Substitutions in a nanobody directed at a VRR-NUC domain-containing protein

The target was a VRR-NUC domain-containing protein from Alteromonadales, with the sequence: MASQLEDQHQIALIDWSHRQKLPTSPTVKKGAFVSDYLFHIPNGGKRGKLEAVRFKRMGVKAGVSDLFLPVPLHSFSGLWVELKAPFIDSKDKNYPSKDQREWLDKMSVAGFAVAVCYGWLEAKDIICNYLVGKA

The starting nanobody, numbered sequentially along its chain, was: QVQLVESGGGLVQAGGSLRLSCAASGSIYRINEMGWYRQAPGKQRELVAAITDEGSTNYADSVKGRFTISRDNAKNTVYLQMNSLKPGDTAVYYCNLQGQYLGRKKTYWGQGTQVTVSS

The predicted pose of the binder on its target:
């Protein structure tokens, strides 16, 4: 699923999140960083057939986004981020799948902020915009 | 931010064809509708064709039967096939996107591409 480049960008985003403070709110510990709440949903990876069936029976869902920030801010219940590798040539762009789009639509209707980001710098900007309420 | 990249405009003889495309890029989660508007010198910008994320289309009467809009949702790209072009189709064609950013409605416009139909 994720390319090596995509993984490198996700790691870079997580590294950055250790240095980004969250705004003070009733639901967030004073002095908390984005990394204290931002987490990865490991919904992919190679599995044997029996293990894949077991995970599906345990509630794994196709299309769930790579990252979730469970911090309610600015009338949103949290932020879902689908992270894709950056591209130079538009023919190389890794568009979100139908399942990924459907998950994000469902989350948006449910009151979450949602985003698809290409590269960690774009994801950083989106998270920062979410934190300050610039939407 | 979201950027719309238009291509396919140019000079064509009456009766000819052109295919416009517009690709959306940036941190946009959902595109509810994409379409094309046009503006000739001294005239108001007018709808040419639009297509929703569900595939419903809407055409200006002046282009119905000659123009066809289509959409590639996976690529966030809209196409306008313009056949049987007339000098009156000469205008700057603007891509329009109505979508959502962080779950809030936003409208975006392209820079425009010139279509010139010579007689």
């Amino acid at each position: 699923m994720a390319s090596q480049l995509e993984d490198q960008h996700q790691i870079a985003l997580i590294d950055w999140s250790h240095r980004q403070k969250l705004p003070t709110s009733p639901t967030v510990k004073k002095g908390a960083f984005v990394s204290d709440y931002l987490f990865h949903i490991p919904n992919g990876g190679k599995r044997g057939k029996l293990e894949a069936v077991r995970f599906k029976r345990m509630g794994v869902k196709a299309g769930v986004s790579d990252l979730f920030l469970p911090v309610p801010l600015h009338s949103f219940s949290g932020l879902w981020v689908e992270l894709k590798a950056p591209f130079i040539d538009s023919k190389d762009k890794n568009y979100p799948s139908k399942d990924q789009r459907e998950w994000l639509d469902k989350m948006s209707v449910a009151g979450f902020a949602v985003a698809v980001c290409y590269g960690w710098l774009e994801a950083k900007d989106i998270i920062c915009n979410y934190l300050v309420g610039k939407a | 931010q979201v950027q719309l990249v238009e291509s396919g405009g140019g000079l064509v003889q009456a009766g000819g064809s052109l295919r416009l495309s517009c690709a959306a890029s940036g941190s946009i989660y959902r595109i509810n509708e994409m379409g094309w508007y046009r503006q000739a010198p001294g005239k108001q910008r007018e709808l040419v064709a639009a297509i929703t994320d569900e595939g419903s289309t809407n055409y200006a009467d002046s282009v119905k039967g000659r123009f066809t809009i289509s959409r590639d949702n996976a690529k966030n790209t809209v196409y306008l096939q313009m056949n049987s072009l007339k000098p009156g189709d000469t205008a700057v064609y603007y891509c329009n996107l109505q979508g959502q950013y962080l779950g809030r409605k936003k409208t975006y416009w392209g820079q425009g591409t010139q279509v010139t139909v010579s007689s």

All structures and binding effects described here were predicted by computation, and none is an experimental finding.

The first mutant carried Y29M in CDR1. The starting design, which served as the template, had no reliable placement on the target, so no contacts could be assigned to its Tyr29. Once Y29M was made, the binder was predicted to grip the target more loosely than the template did. The mutant also lacked a reliable placement, leaving no structural explanation.

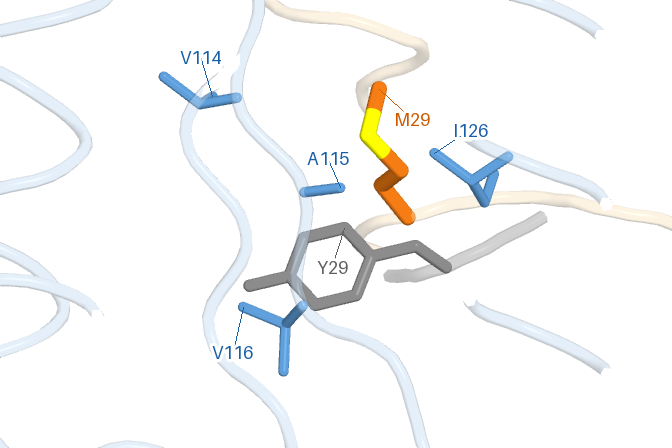
Y29M near target Val114, Ala115, Val116 and Ile126, with the old binder laid onto the new pose (old side chain gray, new side chain orange, target residues blue). Here and below, any dashes link polar atoms that lie close in one sampled model; some don't hold up in repeat predictions, and the text doesn't count them.

L102F altered CDR3, where Leu102 likewise had no assignable contacts. This substitution raised the predicted affinity greatly, and the mutant became the template. The binder now adopted a defined pose, with Phe102 lying against target Phe76, Leu79, Ala113, Ile126, Asn129 and Tyr130, and its backbone hydrogen-bonded to that of target Val114. A broad aromatic ring probably filled this largely hydrophobic site between strands and a helix more fully than leucine could.

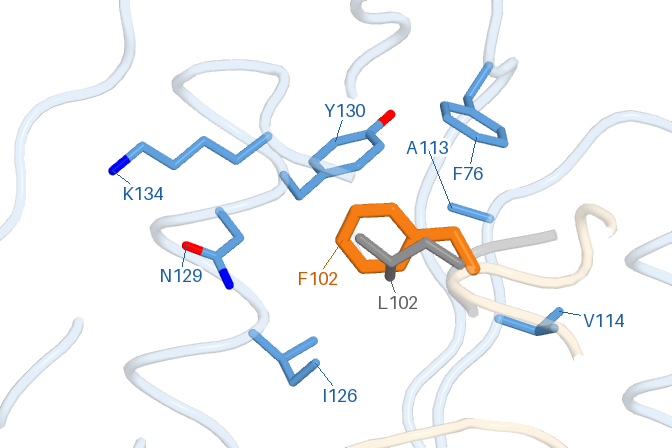
L102F among target Phe76, Ala113, Val114, Ile126, Asn129 and Tyr130.

Y29M+K106Y changed CDR1 and CDR3 together. Binder Tyr29 had rested on target Leu104, Val114, Ala115 and Val116 and hydrogen-bonded to the side chain and backbone of target Asp105, whereas binder Lys106 had only grazed target Ala135. Under this pair, the modelled interface became much weaker. No dependable pose remained. Losing the well-engaged tyrosine was a plausible cause, but this mutant could not separate the two substitutions.

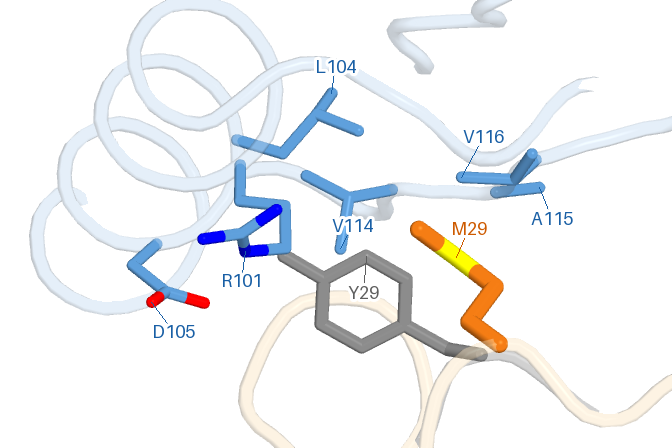
Y29M, laid onto the template's pose, near target Leu104, Asp105 and Val114 to Val116.

T52N+S56N lay in CDR2, where neither Thr52 nor Ser56 made a lasting contact with the target. With both in place, the binder was expected to hold the target more tightly, and this mutant became the template. Neither asparagine engaged the target consistently, so the contacts did not explain the gain, nor could it be credited to either substitution alone.

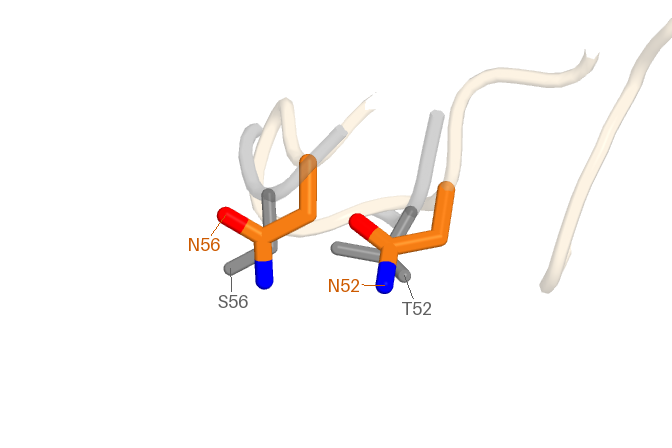
T52N+S56N, with no target residue close enough to be drawn.

R30L replaced the CDR1 arginine that formed a salt bridge with target Asp105. Its effect was to lower the predicted affinity sharply. The mutant could no longer be placed with confidence. Leucine is shorter and uncharged, and its inability to pair with the aspartate probably removed an important anchor on that helix.

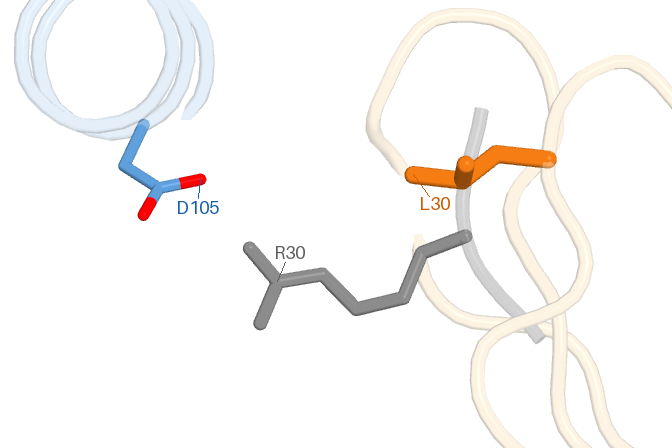
R30L beside target Asp105.

Y101L was made in CDR3, where Tyr101 lay against target Ile126 and Ala135 and hydrogen-bonded to target Asn129. Under Y101L, the computed interface became far weaker. The pose was no longer defined. Leucine retained hydrophobic character but offered neither a flat ring nor a hydroxyl group, and one or both seemed to matter here.

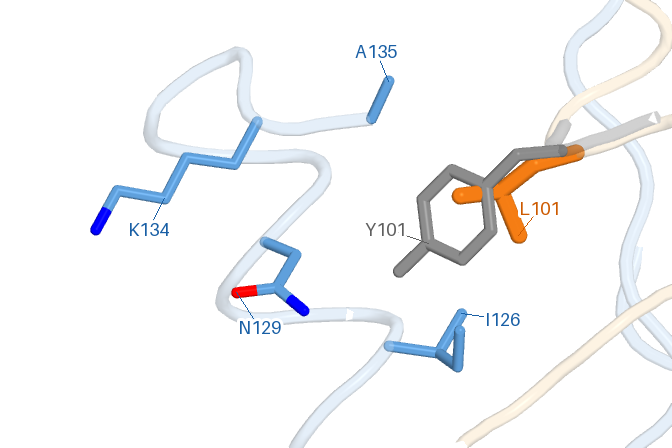
Y101L near target Ile126, Asn129, Lys134 and Ala135.

S27K changed a CDR1 serine that hydrogen-bonded to target Glu122 and the backbone of target Val116, while touching target Glu122 and Ile126. Once it was made, the binder was predicted to grip much more loosely than the template. No reliable pose emerged. Although lysine could in principle have paired with the glutamate, its long side chain probably did not fit where this loop ran close to the target.

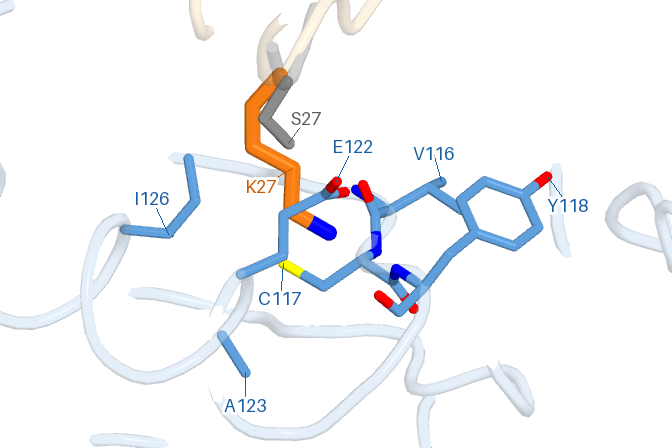
S27K, laid onto the template's pose, near target Val116, Tyr118, Glu122 and Ile126.

Y29E returned to the binder tyrosine that sat on target Leu104, Val114 and Val116 and hydrogen-bonded to target Asp105. The substitution reduced the predicted affinity markedly. The binder lost its defined placement. Glutamate would have put a negative charge next to an aspartate and over a hydrophobic patch, probably adding to the cost of removing the ring.

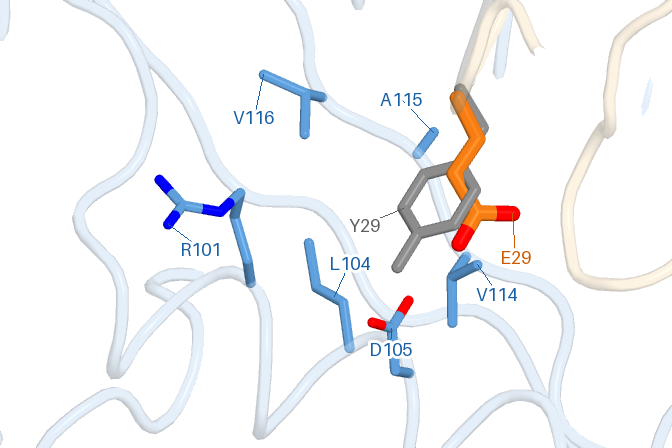
Y29E, laid onto the template's pose, near target Leu104, Asp105, Val114 and Val116.

Y29S put a small hydroxyl-bearing residue in place of the same tyrosine, with its hydrophobic contacts and its bonds to target Asp105. The modelled interface became much weaker. Again the pose was uncertain. A hydroxyl alone was evidently insufficient, presumably because serine could neither cover the patch nor reach as far as the aspartate.

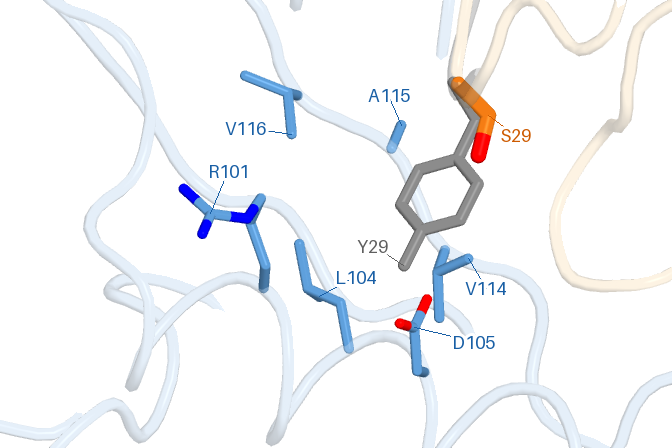
Y29S, laid onto the template's pose, near target Leu104, Asp105, Val114 and Val116.

Y29M was then made alone on this template, in which Tyr29 still spanned the hydrophobic patch and target Asp105. The binder was expected to hold the target far more loosely. It had no trustworthy pose, showing that Y29M could disrupt the model without K106Y. Methionine is hydrophobic but flexible and has no hydroxyl. Together with the glutamate and serine mutants, this suggested that the site needed both a rigid ring and a hydrogen-bonding tip.

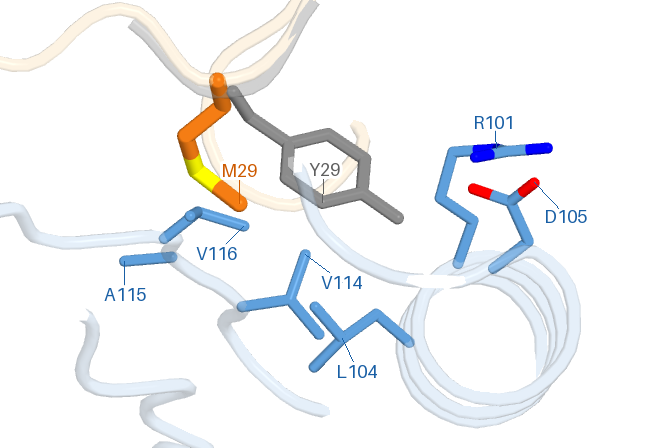
Y29M, laid onto the template's pose, near target Leu104, Asp105, Val114 and Val116.

G103S added a side chain to the CDR3 glycine whose backbone hydrogen-bonded to target Ser108. It lowered the predicted affinity substantially. The mutant could not be positioned reliably. Serine may have crowded the target or disfavored a backbone conformation accessible to glycine, and either could have displaced the neighboring binder Phe102.

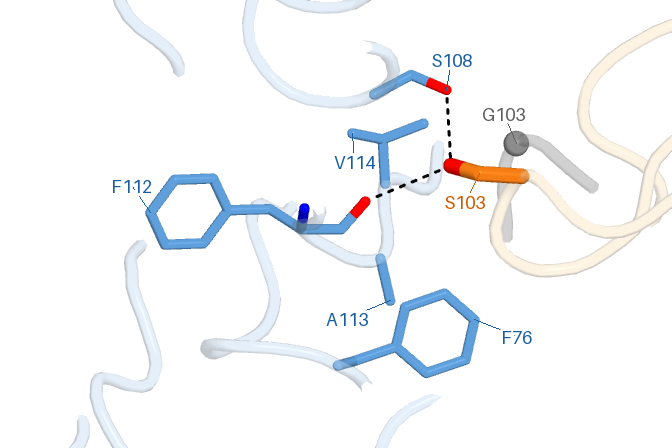
G103S near target Phe76, Ser108, Phe112, Ala113 and Val114.

S27G removed the binder side chain that hydrogen-bonded to target Val116 and Glu122 and lay against target Ile126. Under S27G, the computed interface became stronger, and the mutant was adopted as the template. Gly27 only brushed target Glu122 and Ile126, so the serine's hydrogen bonds had been dispensable and no new contact accounted for the gain. Read alongside S27K, the result suggested a cramped position at which less bulk, or more flexibility, let the loop settle.

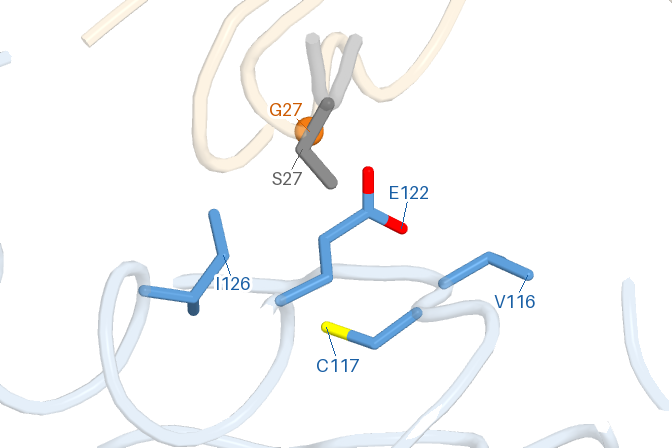
S27G near target Val116, Cys117, Glu122 and Ile126.

Y101V shortened the binder residue that contacted target Ile126 and Ala135 and hydrogen-bonded to target Asn129. Once it was made, the binder was predicted to grip more loosely than the template. A pose survived, but Val101 reached only target Ala135, which pointed to the lost contacts with the helix as the cause. The penalty was milder than for leucine, although the templates differed and the two could not be compared directly.

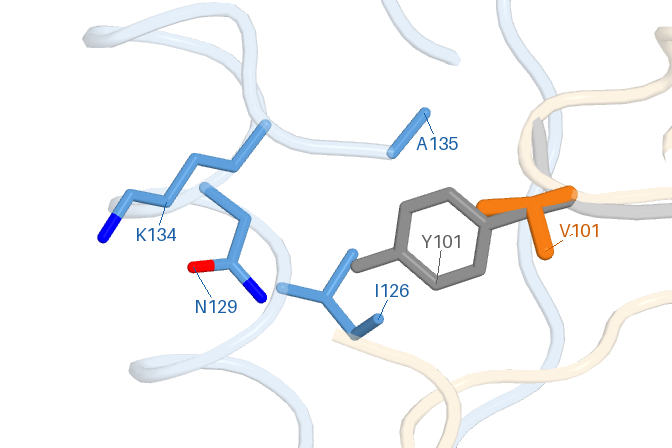
Y101V near target Ile126, Asn129, Lys134 and Ala135.

Y29M+R104H replaced binder Tyr29, with its hydrophobic contacts and bond to target Asp105, and binder Arg104 in CDR3, which hydrogen-bonded to the side chain and backbone of target Ser75 and leaned on target Phe76. The pair cut the predicted affinity sharply. No dependable pose was found. Because Y29M alone had been as disruptive on an earlier template, the effect of the histidine remained unknown.

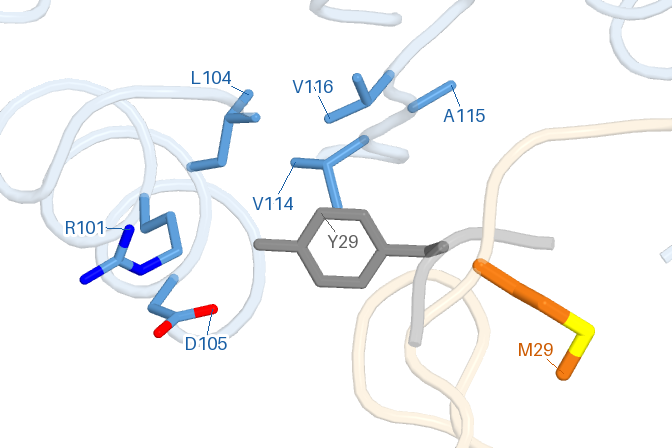
Y29M, laid onto the template's pose, near target Leu104, Asp105 and Val114 to Val116.

F102I exchanged the binder ring surrounded by target Phe76, Leu79, Ala113, Ile126, Asn129 and Tyr130 for a branched aliphatic side chain. Under F102I, the modelled interface became far weaker. As with the original leucine, the binder had no settled pose. Hydrophobicity alone therefore seemed inadequate, and the site appeared to require the size and shape of the ring.

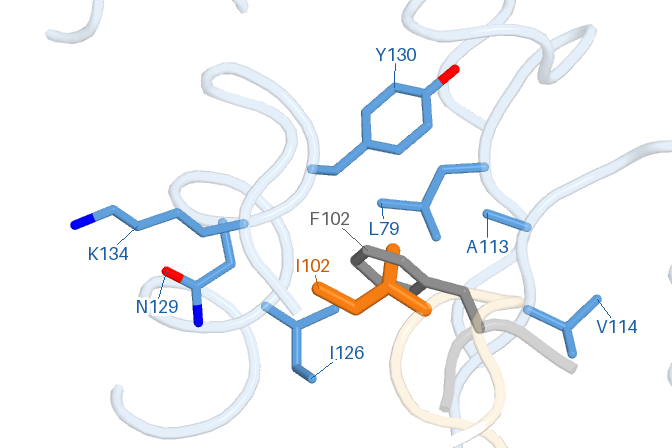
F102I among target Leu79, Ala113, Val114, Ile126, Asn129 and Tyr130.

The best design overall carried S27G+T52N+S56N+L102F. It was predicted to bind far better than the starting nanobody, although its interface was modelled with only moderate confidence. Its sequence was: QVQLVESGGGLVQAGGSLRLSCAASGGIYRINEMGWYRQAPGKQRELVAAINDEGNTNYADSVKGRFTISRDNAKNTVYLQMNSLKPGDTAVYYCNLQGQYFGRKKTYWGQGTQVTVSS

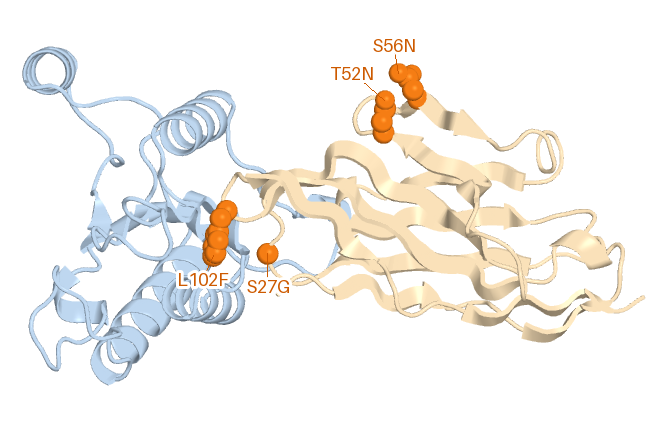
The final complex, with the target in pale blue, the binder in pale orange and side chains that differ from the start as orange spheres.

The predictions favored an interface carried by aromatic residues in CDR1 and CDR3: phenylalanine at binder position 102 for the hydrophobic site between target Phe76 and Ile126, tyrosine at 29 to cover target Leu104 and Val114 to Val116 while bonding to target Asp105, and tyrosine at 101 to reach target Ile126 and Asn129. They also favored arginine at binder position 30 opposite target Asp105, glycine at 27 and 103 and, for unexplained reasons, the asparagine pair at 52 and 56. Binder Arg104, Lys106 and framework Ala74, the last lying against target Ser90, Lys93 and Tyr95, added contacts whose individual value was not tested. The predictions argued against replacing the aromatic residues with aliphatic ones, placing a small or acidic residue at 29, removing the charge at 30, or adding bulk at 27 or 103.